A minibinder against the bacterial acetolactate synthase small subunit

The starting design is a 68-residue minibinder that lays its third strand alongside a strand of the target, the small subunit of bacterial acetolactate synthase, and rests nonpolar side chains on a neighbouring target helix.

Target: MSVTNAAILKLTVKNHPGVLSHVCGLFARRAYNLEGVMVRPVRDASHLSRMWLLVNEEDRLIQLIRQTEKLADVISVEQHPMKGSAFEATQEYFI

Starting design: QSELARRAQADFERMSIAEFAERYPGEPLRIKAGKYVIVLRPRVHRTKNGDPIYEFDVKVEPDPEANQ

The predicted pose of the binder on its target:
């Protein structure tokens, strides 16, 4: 099943234990489909990671973003279009 | 089911993302979501500069316990 109205959430997170569990747990508790996850360390800031979440754009997305921003280890959340996103560009890293 | 998968499930909340992906590549992690289970599988990729990229495959399965 492809993502129909794709949106990318770009998170900056602390590299604390359980951060992925907290993010994924929130999506699971809200029954919001999480279609993909990509993570890269932030260069020259070893305590931080960048996380990209592939989601469908639904009416609930804005509320979910605000809840994600409130998680203890989440510093920021930005919404980006699928085109030009890390998910679209990941094929270049696999070649 | 396997010992490695069970350990991954127990460790998930206690590790950074990098630690989990490096230690349990390919192992399933299950998160309940209503009648379904979200299954994450880590893959580790590297850029040409050697920087890691951690991709998680996401699959949704019916929860076998939802019908009990």
């Amino acid at each position: 099943m492809s993502v129909t109205n794709a949106a990318i959430l770009k998170l900056t997170v602390k590299n604390h234990p359980g951060v992925l569990s907290h993010v994924c747990g929130l999506f699971a508790r809200r029954a919001y489909n999480l279609e993909g996850v990509m993570v890269r360390p932030v260069r020259d800031a070893s305590h931080l990671s960048r996380m990209w979440l592939l989601v469908n754009e639904e009416d609930r997305l804005i509320q979910l973003i605000r809840q994600t921003e409130k998680l203890a280890d989440v510093i920021s959340v930005e919404q980006h279009p699928m085109k030009g996103s890390a998910f679209e560009a990941t094929q270049e890293y696999f070649i | 089911q396997s010992e490695l998968a069970r350990r991954a499930q127990a460790d998930f909340e206690r590790m950074s993302i990098a630690e989990f992906a490096e230690r349990y590549p390919g192992e399933p992690l299950r998160i309940k979501a209503g009648k379904y289970v979200i299954v994450l599988r880590p893959r580790v990729h590297r850029t040409k500069n050697g920087d890691p990229i951690y991709e998680f495959d996401v699959k949704v399965e019916p929860d076998p316990e939802a019908n009990q």

Binder Tyr54 and Phe56 form backbone hydrogen bonds with target Val39 and Val37, respectively, while binder Ile17 and Ile38 meet opposite ends of that helix. Binder Asp51 makes a salt bridge with target Arg40. All structures here are computed, and each change in binding reflects how a structure prediction model scores the interface, not a measurement.

1. I17S is predicted to bind worse than the start. Ile17, on the binder's second helix, nestles against target Val19, Leu20 and Val39, whereas serine only grazes Leu20, Val39 and Met51. A small polar group probably leaves this greasy patch poorly covered.

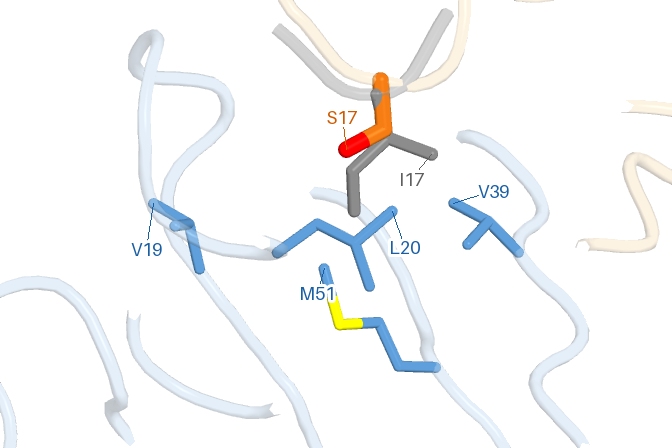
I17S beside target Val19, Leu20, Val39 and Met51, with the old side chain gray, the new one orange and target residues blue. In every panel, a dashed line is a polar contact in that particular model; the text follows the consensus of the predictions, so the two can differ.

2. E13D leaves predicted binding about the same. The glutamate skims target Pro17, Gly18 and Ser21, and the shorter aspartate keeps the charge and gives up only the faint touch on Ser21. The start remains the incumbent, the best design so far.

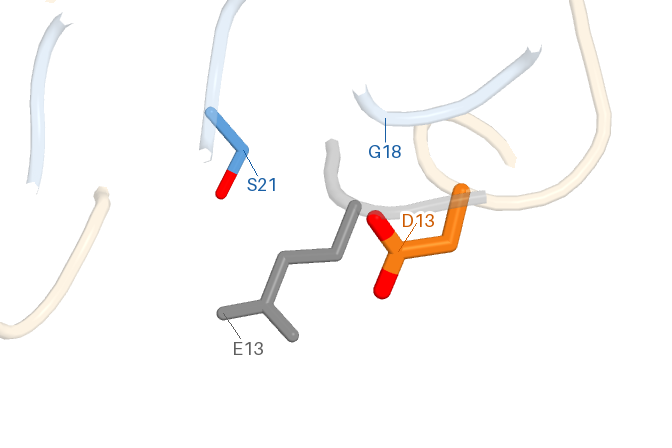
E13D near target Gly18 and Ser21.

3. With I38K, predicted binding is weaker. Isoleucine on the binder's second strand leans on target Ala28; lysine leaves it and merely brushes Cys24. A charged side chain seems a poor match for this nonpolar helix face.

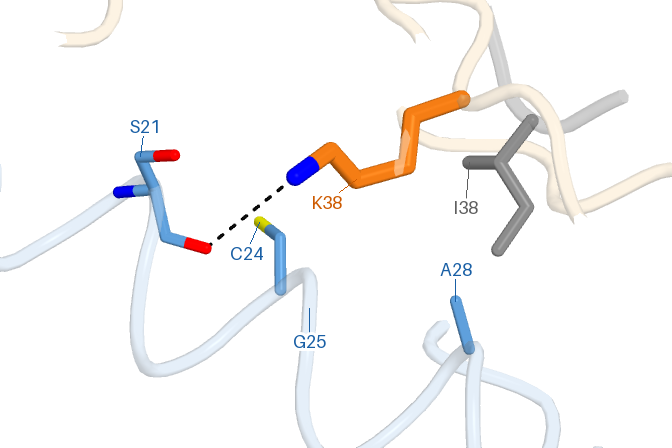
I38K facing target Ser21, Cys24, Gly25 and Ala28.

4. F56M brings a large predicted loss. The ring lies against target Leu20, Val37 and Val39, in the middle of the strand pairing. The mutant cannot be placed reliably on the target, suggesting that flexible methionine is no substitute for a broad, rigid ring.

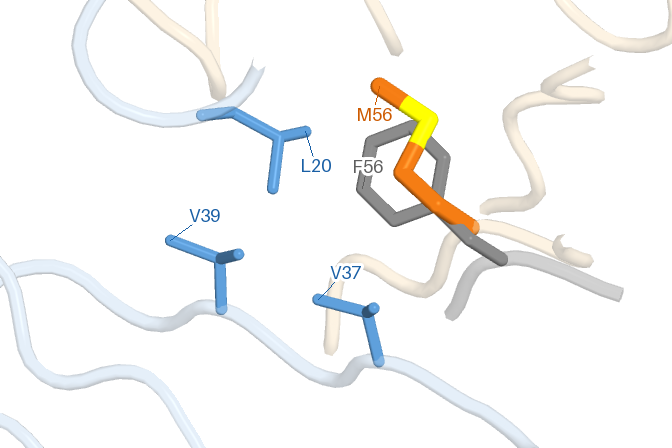
F56M with target Leu20, Val37 and Val39.

5. T47I is far inferior by the score. The threonine hardly reaches target Arg40, yet with isoleucine there is no trustworthy model of the complex. So marginal a contact does not explain the result.

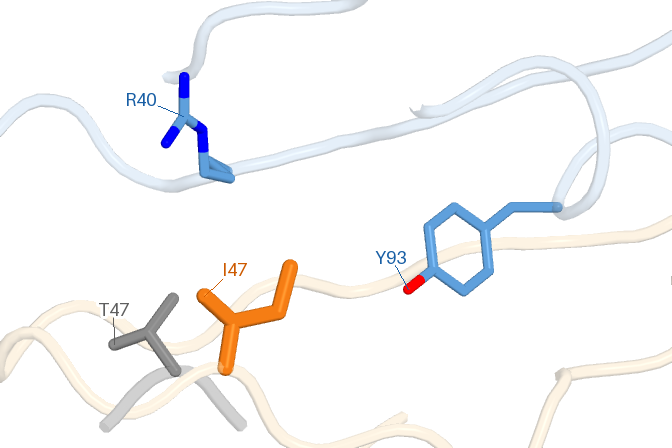
T47I near target Arg40 and Tyr93.

6. R14S is predicted to bind better and becomes the incumbent. Arginine and serine both just graze target Pro17, but elsewhere binder Phe12 now meets target Cys24, and binder Tyr36 settles on target Ala28 and Ala31. The benefit looks indirect, perhaps a closer seating against the target helix.

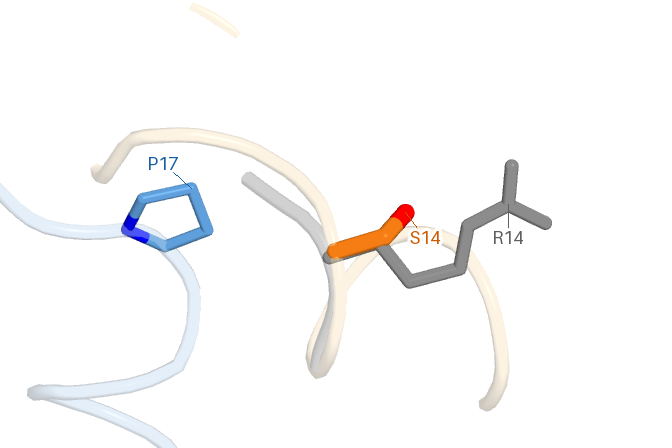
R14S beside target Pro17.

7. E13D, now on the Ser14 background, gives a predicted loss. Of glutamate's light contacts, aspartate retains only target Pro17. Binder Phe12, Tyr36 and Ile53 also come away from target Cys24, Ala31 and Met38, respectively, so the cost of this swap apparently depends on how the rest of the binder sits.

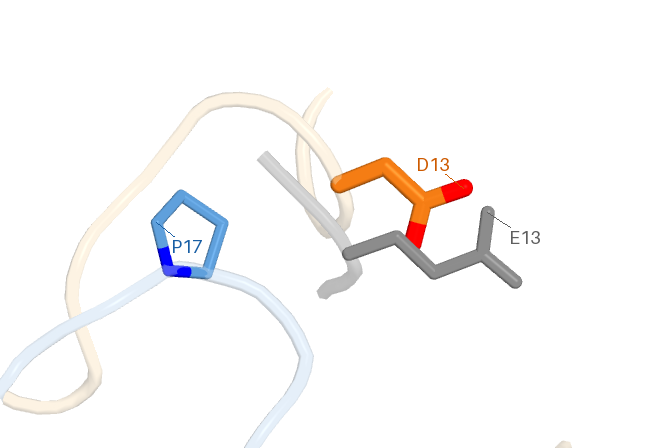
E13D near target Pro17, with the old binder laid onto the new pose.

8. Predicted binding is weaker with I38R. The incumbent's isoleucine covers target Cys24 and Ala28, while arginine instead hydrogen-bonds to the Cys24 backbone. Binder Met15 gains a backbone hydrogen bond with target Gly18, but binder Tyr36, Val58 and Val60 each lose packing. The new polar bonds seem not to repay that loss.

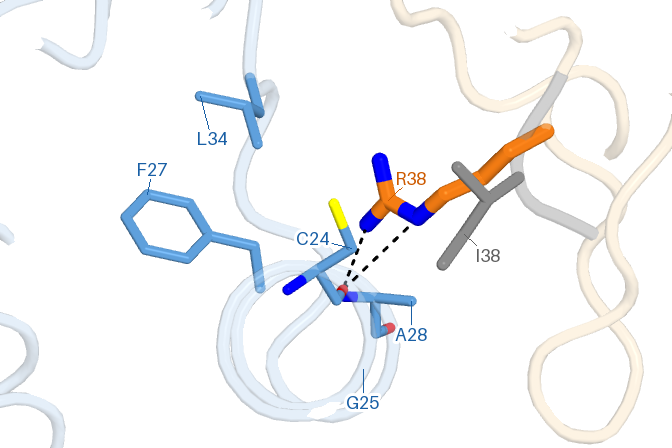
I38R among target Cys24, Gly25, Phe27, Ala28 and Leu34.

9. I38K, repeated on this incumbent, is predicted to bind far worse. Lysine abandons target Cys24 and Ala28 for glancing contact with Asn33 and Leu34, and binder Phe12 loses target Cys24. Both basic replacements point to a need for nonpolar packing here.

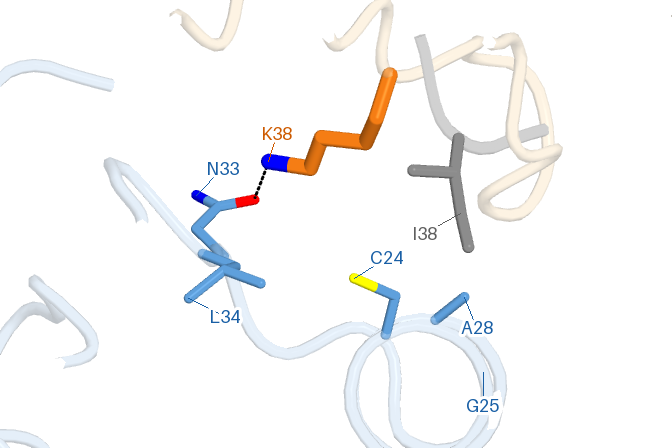
I38K with target Cys24, Ala28, Asn33 and Leu34.

10. F56V makes predicted binding much weaker. Phenylalanine sits on target Leu20 and Val37, and with valine the binder's placement becomes uncertain. Valine is hydrophobic and suits a strand, but like methionine it presumably cannot fill the ring's space.

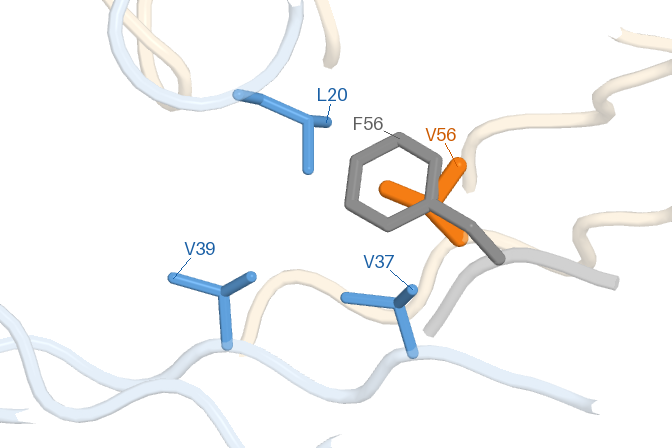
F56V facing target Leu20, Val37 and Val39.

11. T47D is inferior by the score. Where threonine only brushes target Tyr93, aspartate forms a salt bridge with target Arg40. The binder picks up packing on target Leu20, Ser21 and Val39, but its Phe12 leaves target Cys24 and its Tyr36 leaves target Ala28 and Ala31. The charge pair may draw the binder into a less favorable position.

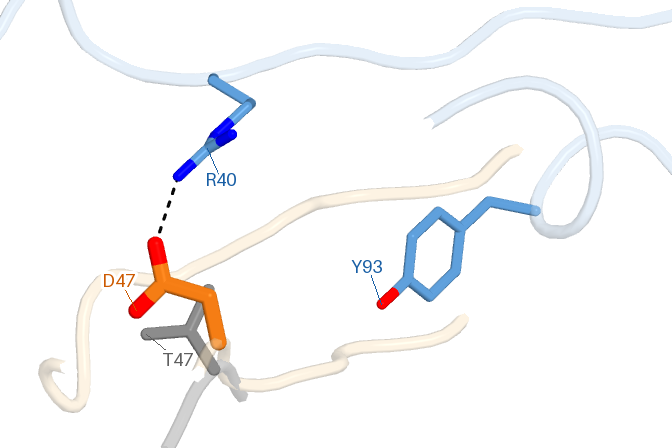
T47D beside target Arg40 and Tyr93.

12. V60I yields a large predicted gain and is carried forward with Ser14. Valine, on the binder's third strand, rests on target Ala28; isoleucine keeps that contact and also reaches Phe27. The extra carbon probably fills a nonpolar gap while preserving the branched shape that strands favor.

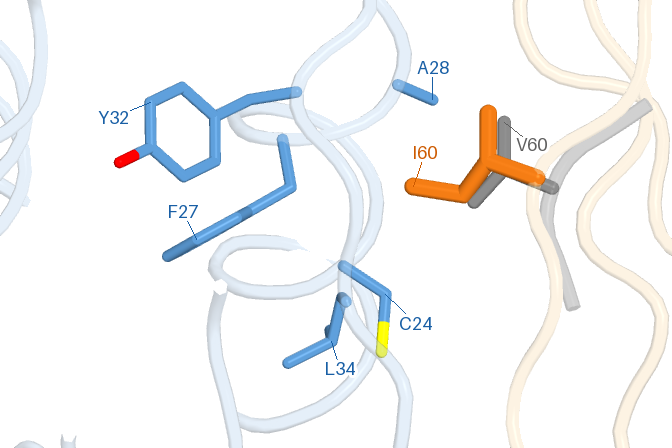
V60I among target Cys24, Phe27, Ala28, Tyr32 and Leu34.

13. I60W is predicted to bind far worse than the new incumbent. Tryptophan holds target Ala28 but trades Phe27 for Tyr32. Binder Val58 loses its backbone hydrogen bond to target Glu35, and binder Phe12 and Tyr36 slip off target Cys24 and Ala31. The indole appears bulky enough to pry the interface open.

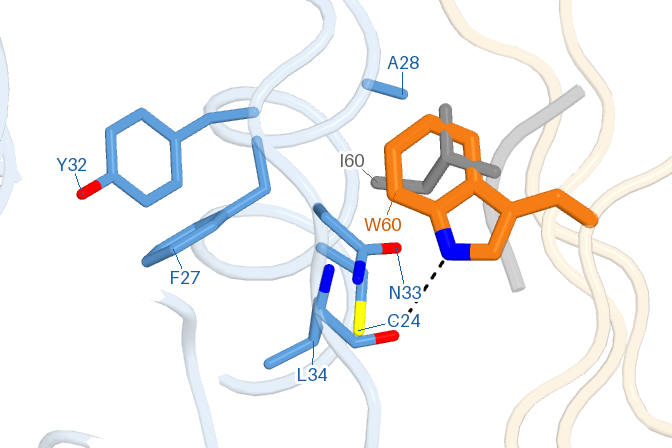
I60W with target Phe27, Ala28, Tyr32 and their neighbours.

14. For Y36I, the predicted loss is large. Tyrosine spans target Ala28 and Ala31, but isoleucine reaches only Ala28, and binder Phe12 parts from target Cys24. Contacts gained with target Arg40 and Pro41 do not compensate. A flat ring is probably the better cover for these small alanines.

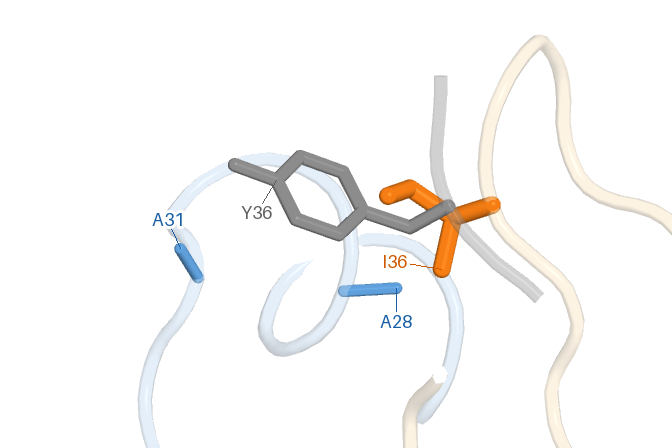
Y36I facing target Ala28 and Ala31.

15. E55V is superior by the score and joins Ser14 and Ile60 in the incumbent. Glutamate lies against target Met38, whereas valine engages Tyr93 and Phe94. Binder His45 and Ile53 also close onto target Tyr93, and binder Arg43 hydrogen-bonds to its backbone. Replacing the carboxylate plausibly gives the target's aromatic tail a nonpolar place to rest.

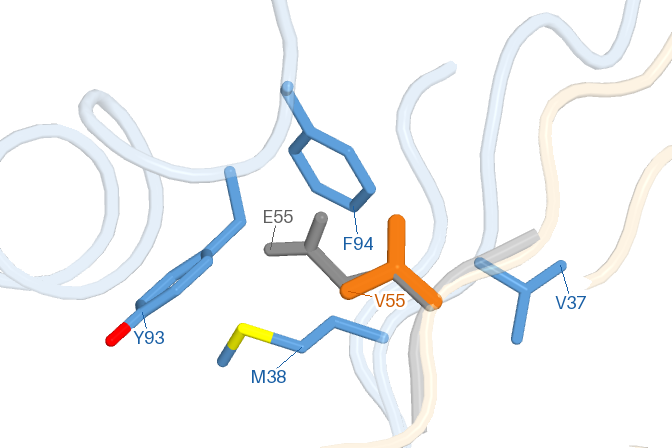
E55V among target Val37, Met38, Tyr93 and Phe94.

16. E13F weakens predicted binding. The ring presses on target Ser21, replacing glutamate's light touches on Pro17, Gly18 and Ser21. The contacts offer no clear cause, though a small polar serine may give an aromatic ring little to bury against.

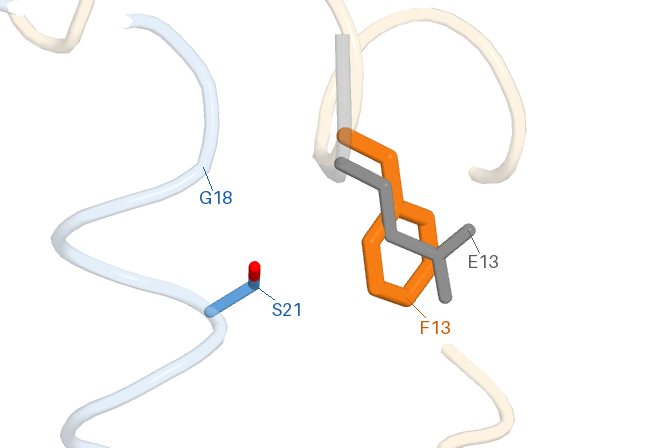
E13F near target Gly18 and Ser21.

17. S16Y is predicted to bind much worse. The serine, in a binder loop, scarcely meets target Pro17, while tyrosine lies against Asn15 and Pro17. Some packing appears elsewhere, but binder Phe12, Ile17 and Pro52 lose target Cys24, Val19 and Pro41, respectively. Bulk at this edge seems to shift the whole binder.

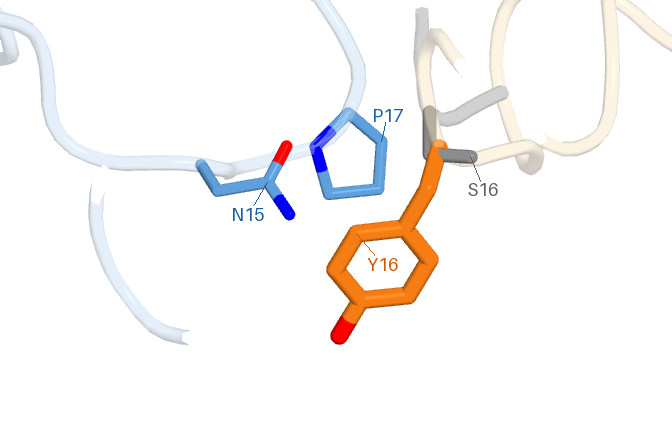
S16Y beside target Asn15 and Pro17.

The best design of the series combines R14S, V60I and E55V. It is predicted to bind far better than the start, and its interface is modelled with confidence.

Final design: QSELARRAQADFESMSIAEFAERYPGEPLRIKAGKYVIVLRPRVHRTKNGDPIYVFDVKIEPDPEANQ

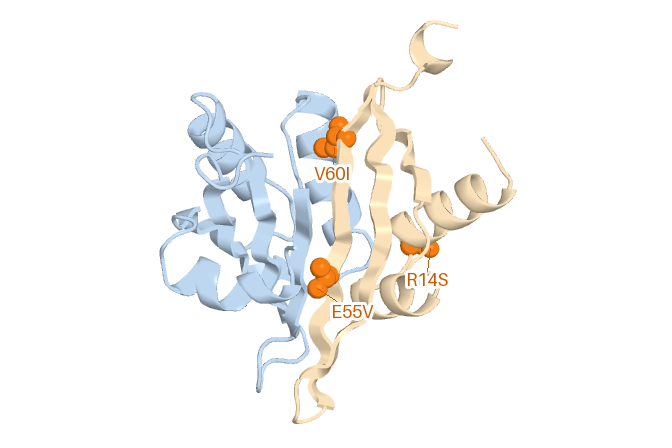
The whole final complex, with the target pale blue, the binder pale orange and side chains that differ from the start as orange spheres.

For this target, the predictions favor a paired strand flanked by closely fitted nonpolar side chains. Binder Tyr54, Phe56 and Val58 supply backbone hydrogen bonds to target Val39, Val37 and Glu35. Against the target helix, the binder does best with aromatic rings at positions 36 and 56 and isoleucines at 17, 38 and 60, while valine at 55 suits target Tyr93 and Phe94. Serine is preferred to arginine at binder position 14, and comes with a contact between binder Phe12 and target Cys24 that many inferior mutants lose.

The swaps to avoid, by these predictions, put a basic residue at binder position 38, a small polar one at 17, a nonaromatic one at 36 or 56, or a large ring at 16 or 60. Binder Glu13 and Thr47 are best kept despite their faint contacts. An added hydrogen bond or salt bridge is not favored when it comes at the expense of packing along the target helix.